Target, a DUF2175 domain-containing protein from Thermoplasmata: MEYKCYICKKAFRSGEKFTFTKEGSVHLDCFVSDKRLKIEENKIEKLRTLSLILDYELTYLVELLNIKPEDDESKEITRQKIKELEKASGETTKMIYEL

Starting nanobody (VHH), numbered sequentially along its chain: QVKLEESGGGLVQAGGSLRLSCAASERTFDDGGTAWFRQAPGAEREFVAVILWIDGRTYYADSVKGRFTISRDNAKVTVYLQMNNLKREDTAVYFCAVGYSRFYPDEPEKYAYWGQGTQVTVSS

Structure prediction before any mutation:
């Protein structure tokens, strides 16, 4: 399966936090560590803050993906929340990427 | 509610081809994707392929890569699995499934809606 982290080249195991950039899919920790090596000193606090925000967003997303709603109304509620978190984590990822 | 119906299964000689279809009762979500899974007797469901709705990216199990192609026709709410160079180990019931997210597309528990399955049998 070619669905793997573009930094460490390892596949994603269930529950691992990862995100997507222009370069493909990437583990949260790999993405942040790589960015930390490349950014200007005056942006380190912003990276730290955004990384914590992204970590919380992905943690919540992983938990939402484990909900098994049994009726259509509950499935739709869950779907909408997943969609919101995918959008939010995508925006936070972009902010980190562009640092 | 989304209802899924698979078709196109049947008996085929090894080396042959089949095209499976997964028709949805309504337009599926623009978030997540449609996947094919398969299950041989006595085995767990195995990921085959997925197409993600948002960008059309596709992923394949290593066992079918280069032989199978997943595609979509959004105008008809249908997803296809073109299976070429079929082998006896491809014999299984094939299920289509729809999920909400591009995360963990090879995990069956992440899919909310499932079809009833279509049998594919590959003879020697």

Every structure and outcome here is computed by a predictive model, and real binding may differ.

## Trial 1

What happens when the binder takes Y100->R and F103->L, both in CDR3?

Prediction: It ranks worse than the starting design, which remains the incumbent. Y100 lies against the target's helical residues K75, R79 and I82 and hydrogen-bonds to the K75 backbone. F103 sits among the target's F18, F20, L58, L61, L65 and E86. The variant has no reliable pose. Arginine may be repelled by the basic helix, and leucine may underfill the hydrophobic pocket, but the effects cannot be separated.

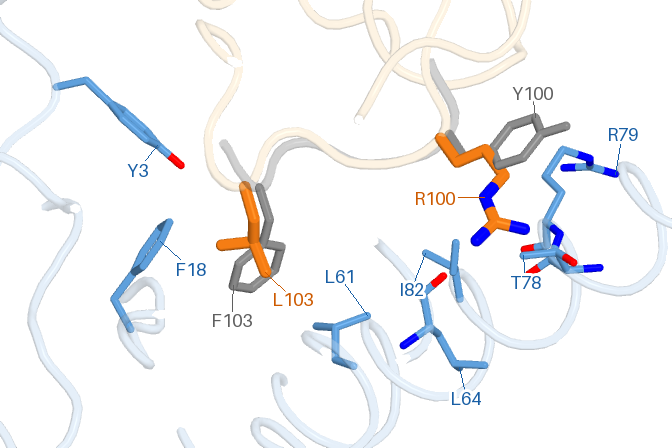
Y100->R and F103->L, laid onto the earlier pose near target F18, L61, R79 and I82, with old side chains gray, new ones orange and target residues blue. Each close-up shows one of several predicted models, with close polar atoms joined by dashes; only those that persist from model to model count as bonds in the text.

## Trial 2

How does the binder fare with T58->I and Y59->V in CDR2, plus S101->W in CDR3?

Prediction: This is a poorer predicted binder, and the incumbent stays. T58 only grazes the target's E2, Y59 rests on its Y3, and S101 hydrogen-bonds to its E86. After the mutations, the model cannot place the binder with confidence. A bulky tryptophan replacing a small hydrogen-bonding serine is a plausible cause, though the CDR2 changes may contribute.

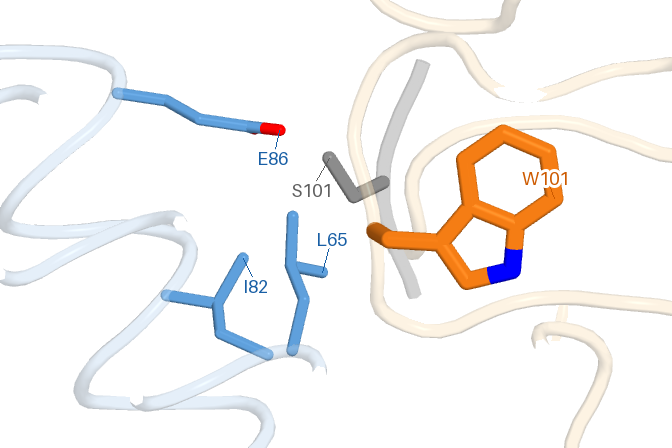
S101->W with target L65, I82 and E86.

## Trial 3

What does Y100->N do on its own?

Prediction: The variant ranks worse and is dropped. No dependable pose remains. Asparagine can form hydrogen bonds, but it lacks the broad ring that covers the target's I82 and the aliphatic stems of K75 and R79. That suggests the ring's packing matters here.

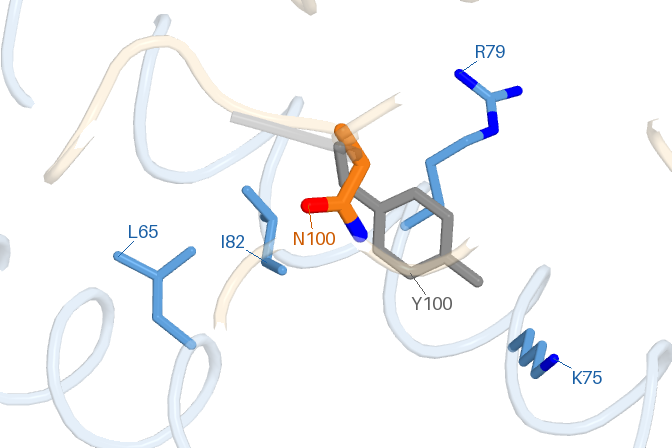
Y100->N with target L65, K75, R79 and I82.

## Trial 4

What is the effect of R102->L in CDR3?

Prediction: It gives a poorer predicted binder, so the incumbent holds. R102 packs against the target's strand residue F20 while its backbone hydrogen-bonds to the target's Y3. With leucine, the pose becomes uncertain. A shorter, branched side chain may fit against F20 less well than a long, flexible one.

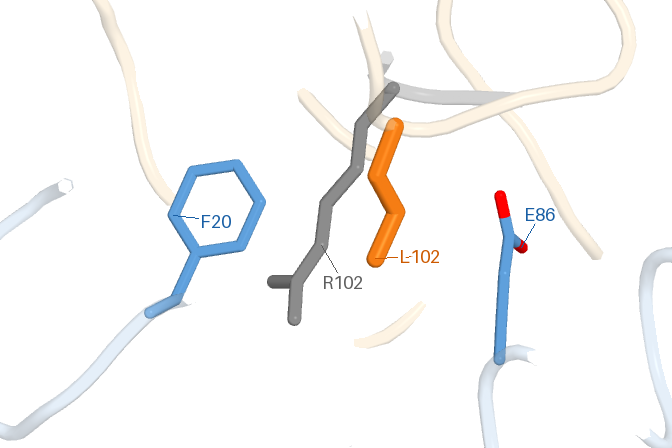
R102->L with target F20 and E86.

## Trial 5

How do F103->W and Y113->W, both in CDR3, compare with the incumbent?

Prediction: The pair ranks about the same and is not kept. W103 retains the contacts with the target's F18, F20, L61, L65 and E86 but loses L58. W113 lies on the target's K75, as the tyrosine does. The binder's Y59 and A112 also pick up packing on target M1 and K75, respectively. The larger rings seem to be accommodated in this design without net benefit.

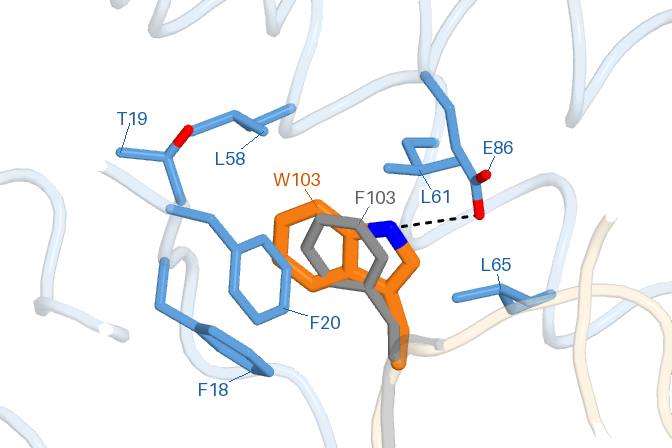
F103->W with target F18, F20, L58, L61, L65 and E86.

## Trial 6

What follows from Y59->Q in CDR2 together with D106->T in CDR3?

Prediction: The ranking is essentially unchanged, and the incumbent stays. Q59 keeps the contact with the target's Y3 and adds M1, while T106 gives up the aspartate's contact with M1. Elsewhere, the binder's F47, F103 and Y104 lose their packing on target M1, L65 and S14, respectively. The contacts around the target's N-terminus appear able to shift at little cost.

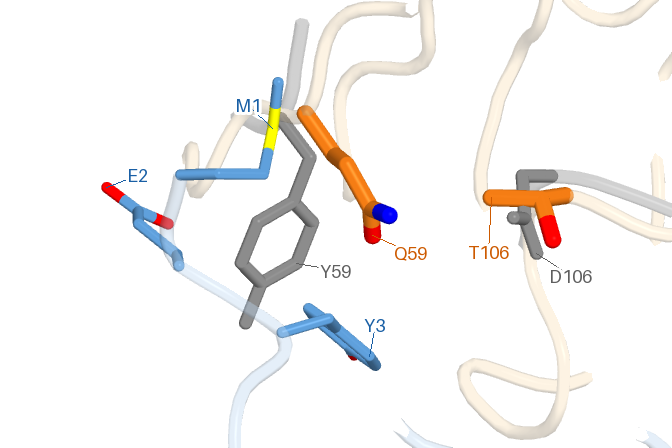
Y59->Q and D106->T with target M1, E2 and Y3.

## Trial 7

What does adding a hydroxyl through F103->Y do?

Prediction: The design ranks better and becomes the incumbent. Y103 still packs on the target's F18, F20, L61, L65 and E86, and it now hydrogen-bonds to the backbone of F18. Its contact with target L58 goes, as do those of the binder's F47 and D106 with target M1. The likely gain is that tyrosine fills the hydrophobic pocket while also satisfying a backbone polar group on the strand that lines it.

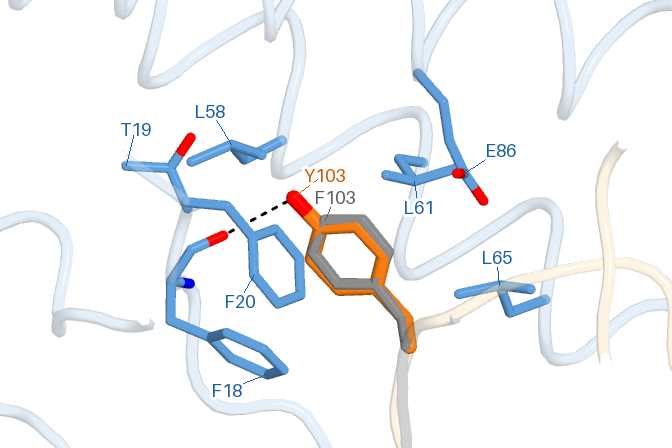
F103->Y with target F18, T19, F20, L58, L61, L65 and E86.

## Trial 8

What does removing a hydroxyl through Y100->F do?

Prediction: The result is a better predicted binder, and F100 joins Y103 in the new incumbent. In the preceding design, Y100 packs on the target's K75, R79 and I82 but no longer hydrogen-bonds to K75, so its hydroxyl may be dispensable. F100 keeps K75 and R79 and loses I82. Nearby, the binder's Y113 gains a hydrogen bond to the target's D72, which may account for part of the improvement.

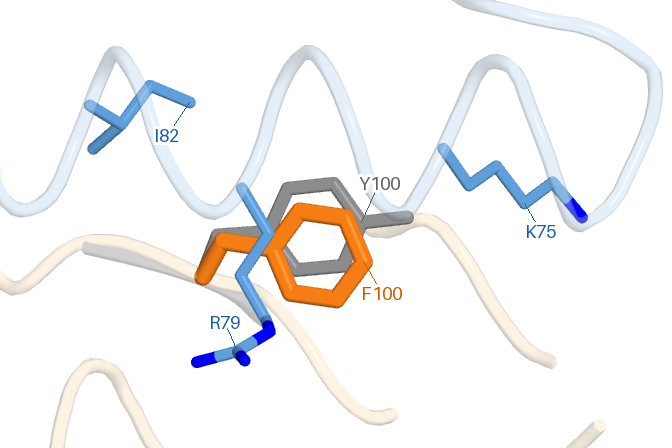
Y100->F with target K75, R79 and I82.

## Trial 9

How does the design respond to E109->S in CDR3?

Prediction: It ranks level with the incumbent, which is retained. E109 packs against K68 in a target loop, whereas serine only brushes it. Despite their opposite charges, the glutamate and lysine form no modelled salt bridge, which may be why shortening the side chain costs so little.

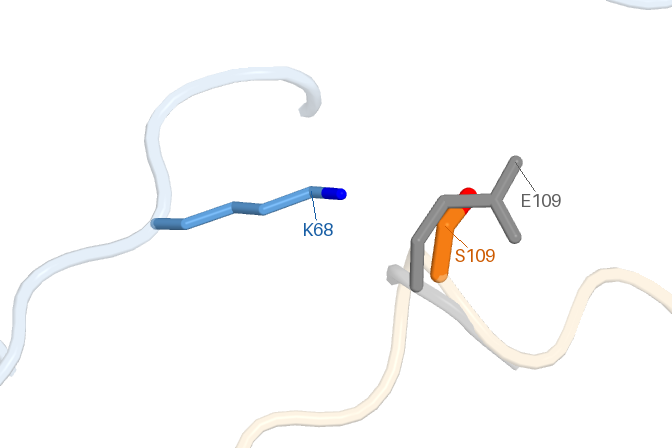
E109->S with target K68.

## Trial 10

What comes of K110->R in CDR3?

Prediction: It is neither a better nor a poorer predicted binder, and K110 stays. Both side chains pack on the target's L65 and hydrogen-bond to its N66. Arginine adds a hydrogen bond to the L65 backbone, and the binder's D62 gains one to the backbone of target M1. These extra bonds bring no evident advantage, perhaps because water competes for such partners.

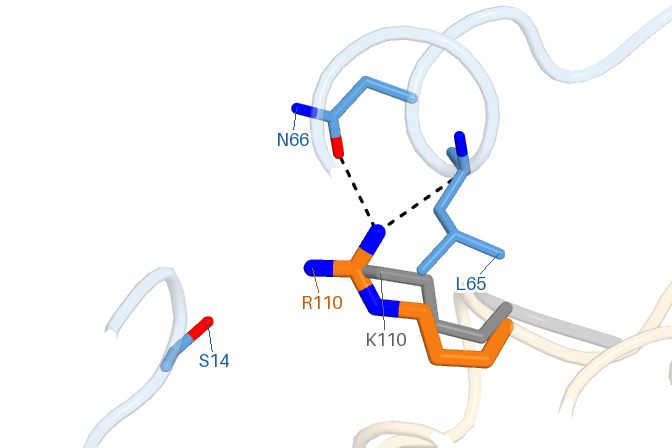
K110->R with target S14, L65 and N66.

## Trial 11

Where do S101->Y, P105->V and E109->Q, all in CDR3, leave the design?

Prediction: It ranks far worse, and the incumbent is unchanged. S101 hydrogen-bonds to the target's E86, P105 packs on its Y3, and E109 on its K68, but the variant finds no convincing pose. As in trial 2, a large aromatic replaces S101, hinting at crowding there. Neither trial tests that mutation alone.

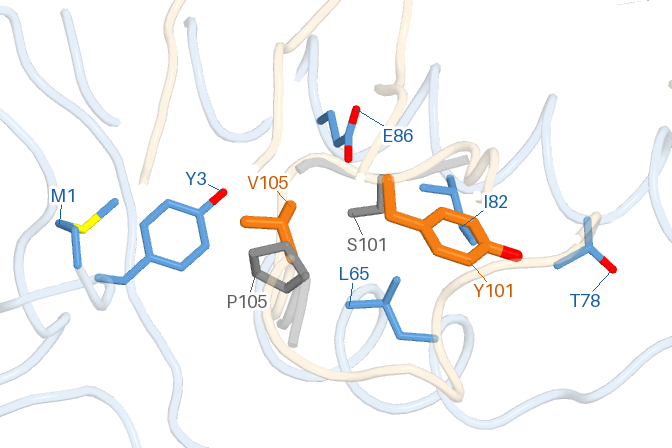
S101->Y and P105->V with target M1, Y3, L65, I82 and E86.

## Trial 12

What is the effect of Y113->F at the end of CDR3?

Prediction: This is a far poorer predicted binder and is set aside. In the incumbent, Y113 packs on the target's K75 and hydrogen-bonds to its D72. Phenylalanine keeps the ring but cannot donate that bond, and the pose is no longer trustworthy. The hydroxyl therefore seems important in this design. Tryptophan, tolerated in trial 5, has a polar group too, although that design predates the D72 bond.

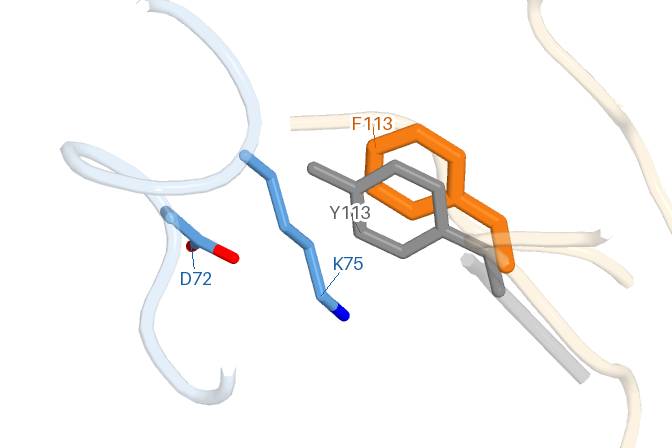
Y113->F with target D72 and K75.

## Trial 13

What happens with Y59->G in CDR2 alongside P105->L and Y113->L in CDR3?

Prediction: The combination ranks far worse and is discarded. The model settles on no clear pose. The mutations replace Y59, which packs on the target's M1 and Y3, P105, which also meets Y3, and Y113, which engages D72 and K75. Given trial 12, losing Y113 could be enough, so little can be concluded about the other positions.

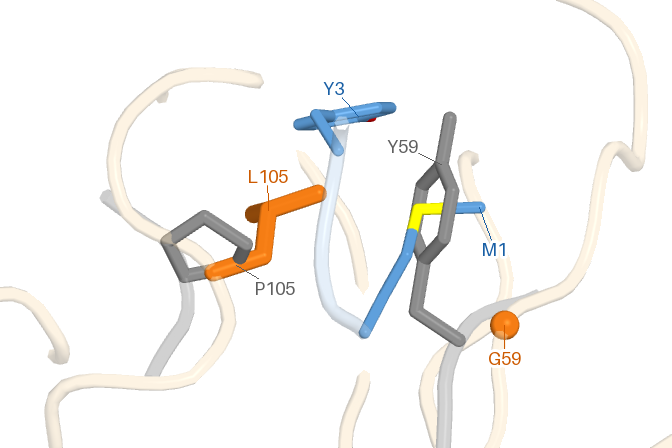
Y59->G and P105->L with target M1 and Y3.

## Trial 14

How do Y103->W and E109->N perform together in CDR3?

Prediction: They make a far poorer predicted binder, and the incumbent stands. W103 reproduces the tyrosine's hydrogen bond to the target's F18 backbone and its packing on F18, F20, L61, L65 and E86. N109 makes only glancing contact with the target's K68, as serine does harmlessly in trial 9. The contacts do not explain the drop, and neither mutation can be singled out.

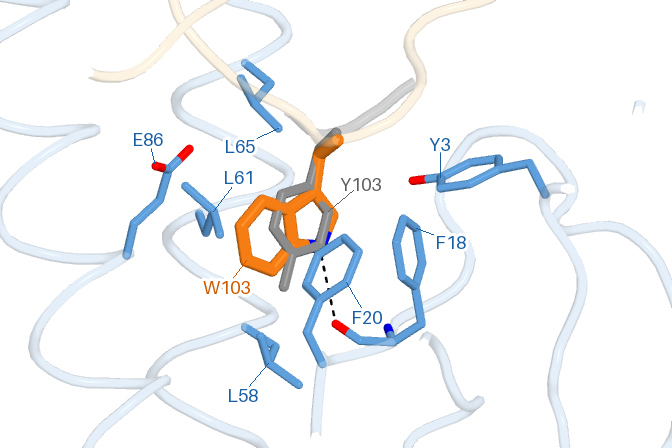
Y103->W with target F18, F20, L58, L61, L65 and E86.

## Trial 15

What does F100->S do?

Prediction: The design ranks far worse, so F100 is kept. Serine is too small to cover the stems of the target's K75 and R79, and the binder's placement becomes unreliable. Together with the asparagine result, this suggests that position 100 needs a broad, largely nonpolar ring.

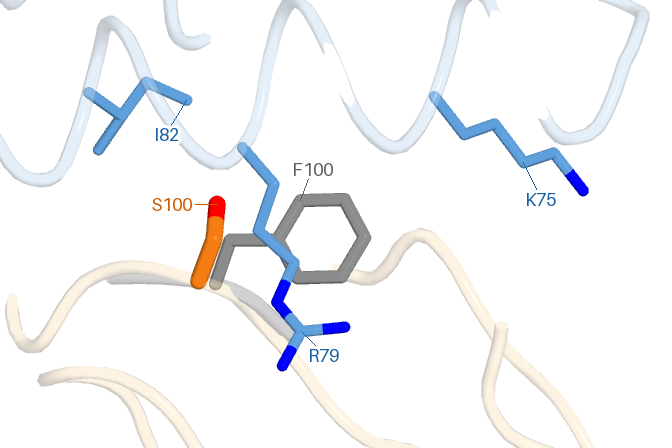
F100->S with target K75, R79 and I82.

## Trial 16

How does the binder fare with Y103->N?

Prediction: It is a far poorer predicted binder, leaving the incumbent in place. No well-defined pose emerges. Asparagine is probably too short to reach the target's F18 backbone as tyrosine does, and too polar to replace a ring among its F18, F20, L61 and L65.

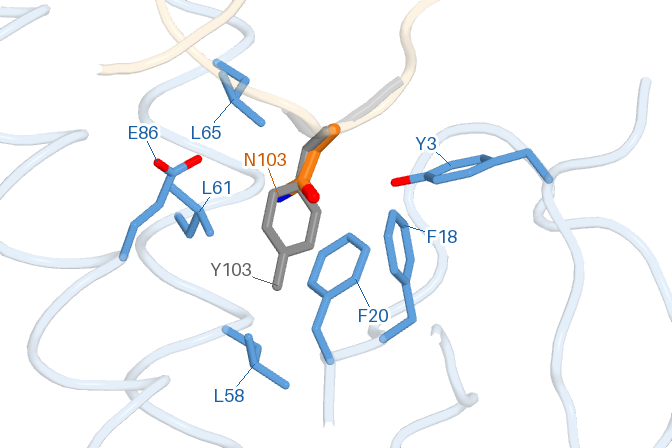
Y103->N with target F18, F20, L58, L61 and L65.

## Trial 17

What follows from D31->I in CDR1 and Y59->H in CDR2?

Prediction: The variant ranks worse and is not carried forward. In the incumbent, D31 forms a salt bridge with the target's R79 and packs on its K83, while Y59 lies on its M1 and Y3. The variant docks differently, with I31 against target D29 and S51, and H59 making no consistent contact. Losing the charge pair may release the original pose, though the histidine could share responsibility.

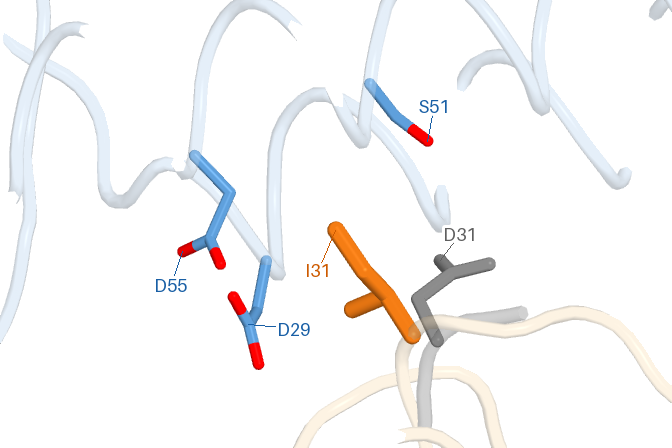
D31->I with target D29, S51 and D55, showing the old binder laid onto the new pose.

## Trial 18

What is the result of pairing P105->V with E109->S in CDR3?

Prediction: The pair ranks better, and both mutations enter the incumbent. V105 does not hold the proline's contact with the target's Y3, and S109 only skims its K68. However, the binder's Y103 now reaches the target's L58. Since E109->S alone is neutral, the gain probably involves V105, alone or with the serine. Replacing a rigid proline may let the loop seat Y103 more fully. This also makes valine a less likely culprit in trial 11.

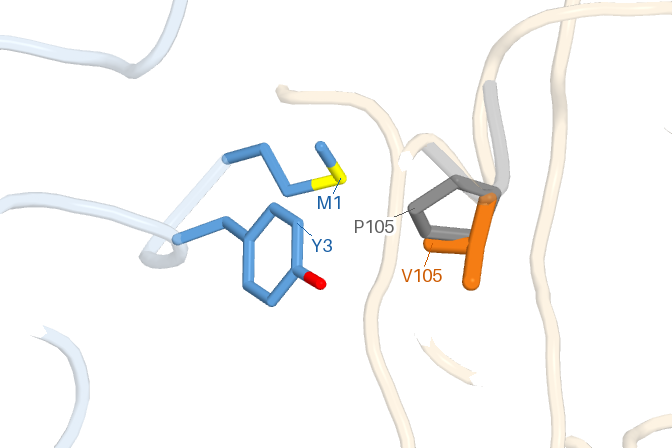
P105->V with target M1 and Y3.

## Trial 19

What happens with W53->A in CDR2 plus R102->M and A112->N in CDR3?

Prediction: This is a better predicted binder, and the new incumbent carries all three mutations. Neither residue at position 53 has lasting contact with the target. M102 keeps the backbone hydrogen bond to the target's Y3 and the packing on F20, and it adds packing and a backbone hydrogen bond with E86. N112 keeps the backbone bond to the target's K75 but loses the packing there. Methionine, flexible and unbranched like arginine, may fit where leucine does not, but no trial isolates its contribution.

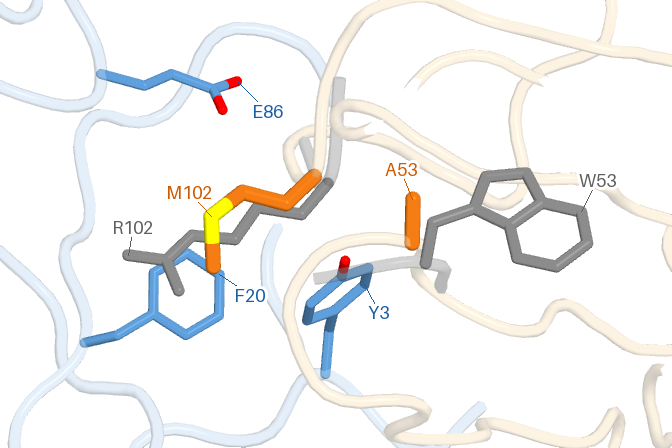
R102->M and W53->A with target Y3, F20 and E86.

## The resulting design

The best design overall is the one from trial 19: QVKLEESGGGLVQAGGSLRLSCAASERTFDDGGTAWFRQAPGAEREFVAVILAIDGRTYYADSVKGRFTISRDNAKVTVYLQMNNLKREDTAVYFCAVGFSMYYVDEPSKYNYWGQGTQVTVSS

It carries W53->A, Y100->F, R102->M, F103->Y, P105->V, E109->S and A112->N. It ranks far better than the start, and its interface is predicted with confidence.

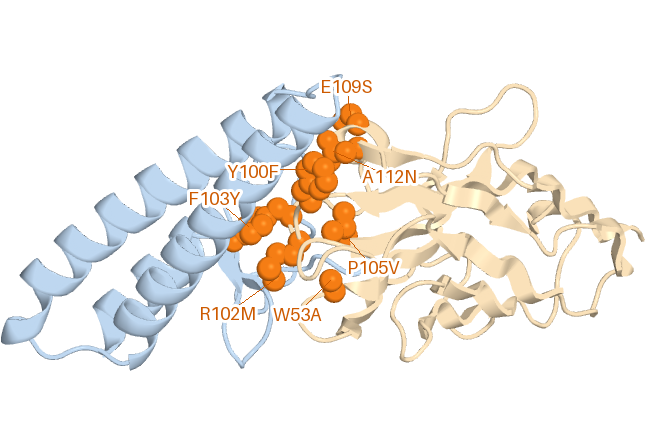
The whole final complex, with the target pale blue, the binder pale orange and the side chains that differ from the start as orange spheres.

## What does this target want from a binder?

The predictions favor an interface carried by CDR3. At binder position 103 they favor tyrosine, which packs among the target's F18, F20, L58 and L61 and hydrogen-bonds to the F18 backbone. Beside it, the binder's Y104 covers target S14, G15, F18, V62 and L65 and bonds to the E16 backbone, while its E107 bonds to S14. Neither is mutated here, so their importance is inferred from contacts alone.

Along the target's helix from D72 to E86, the predictions favor phenylalanine at binder position 100 against K75 and R79, and tyrosine at 113 for its hydrogen bond to D72. The best design also keeps a small serine at 101 bonded to target E86, and the binder's D31 and D30 form salt bridges with target R79 and K83, respectively.

Methionine at binder position 102 and valine at 105 are favored in combination with other mutations, and V105 touches the target's Y3 in the final model. Position 109 accepts serine, and 110 takes lysine or arginine.

The predictions argue against small polar residues at 100 or 103, leucine at 102, and removing the hydroxyl of Y113. On weaker evidence from combined mutations, they also disfavor bulky aromatics at 101, tryptophan in place of Y103, and loss of the negative charge at 31.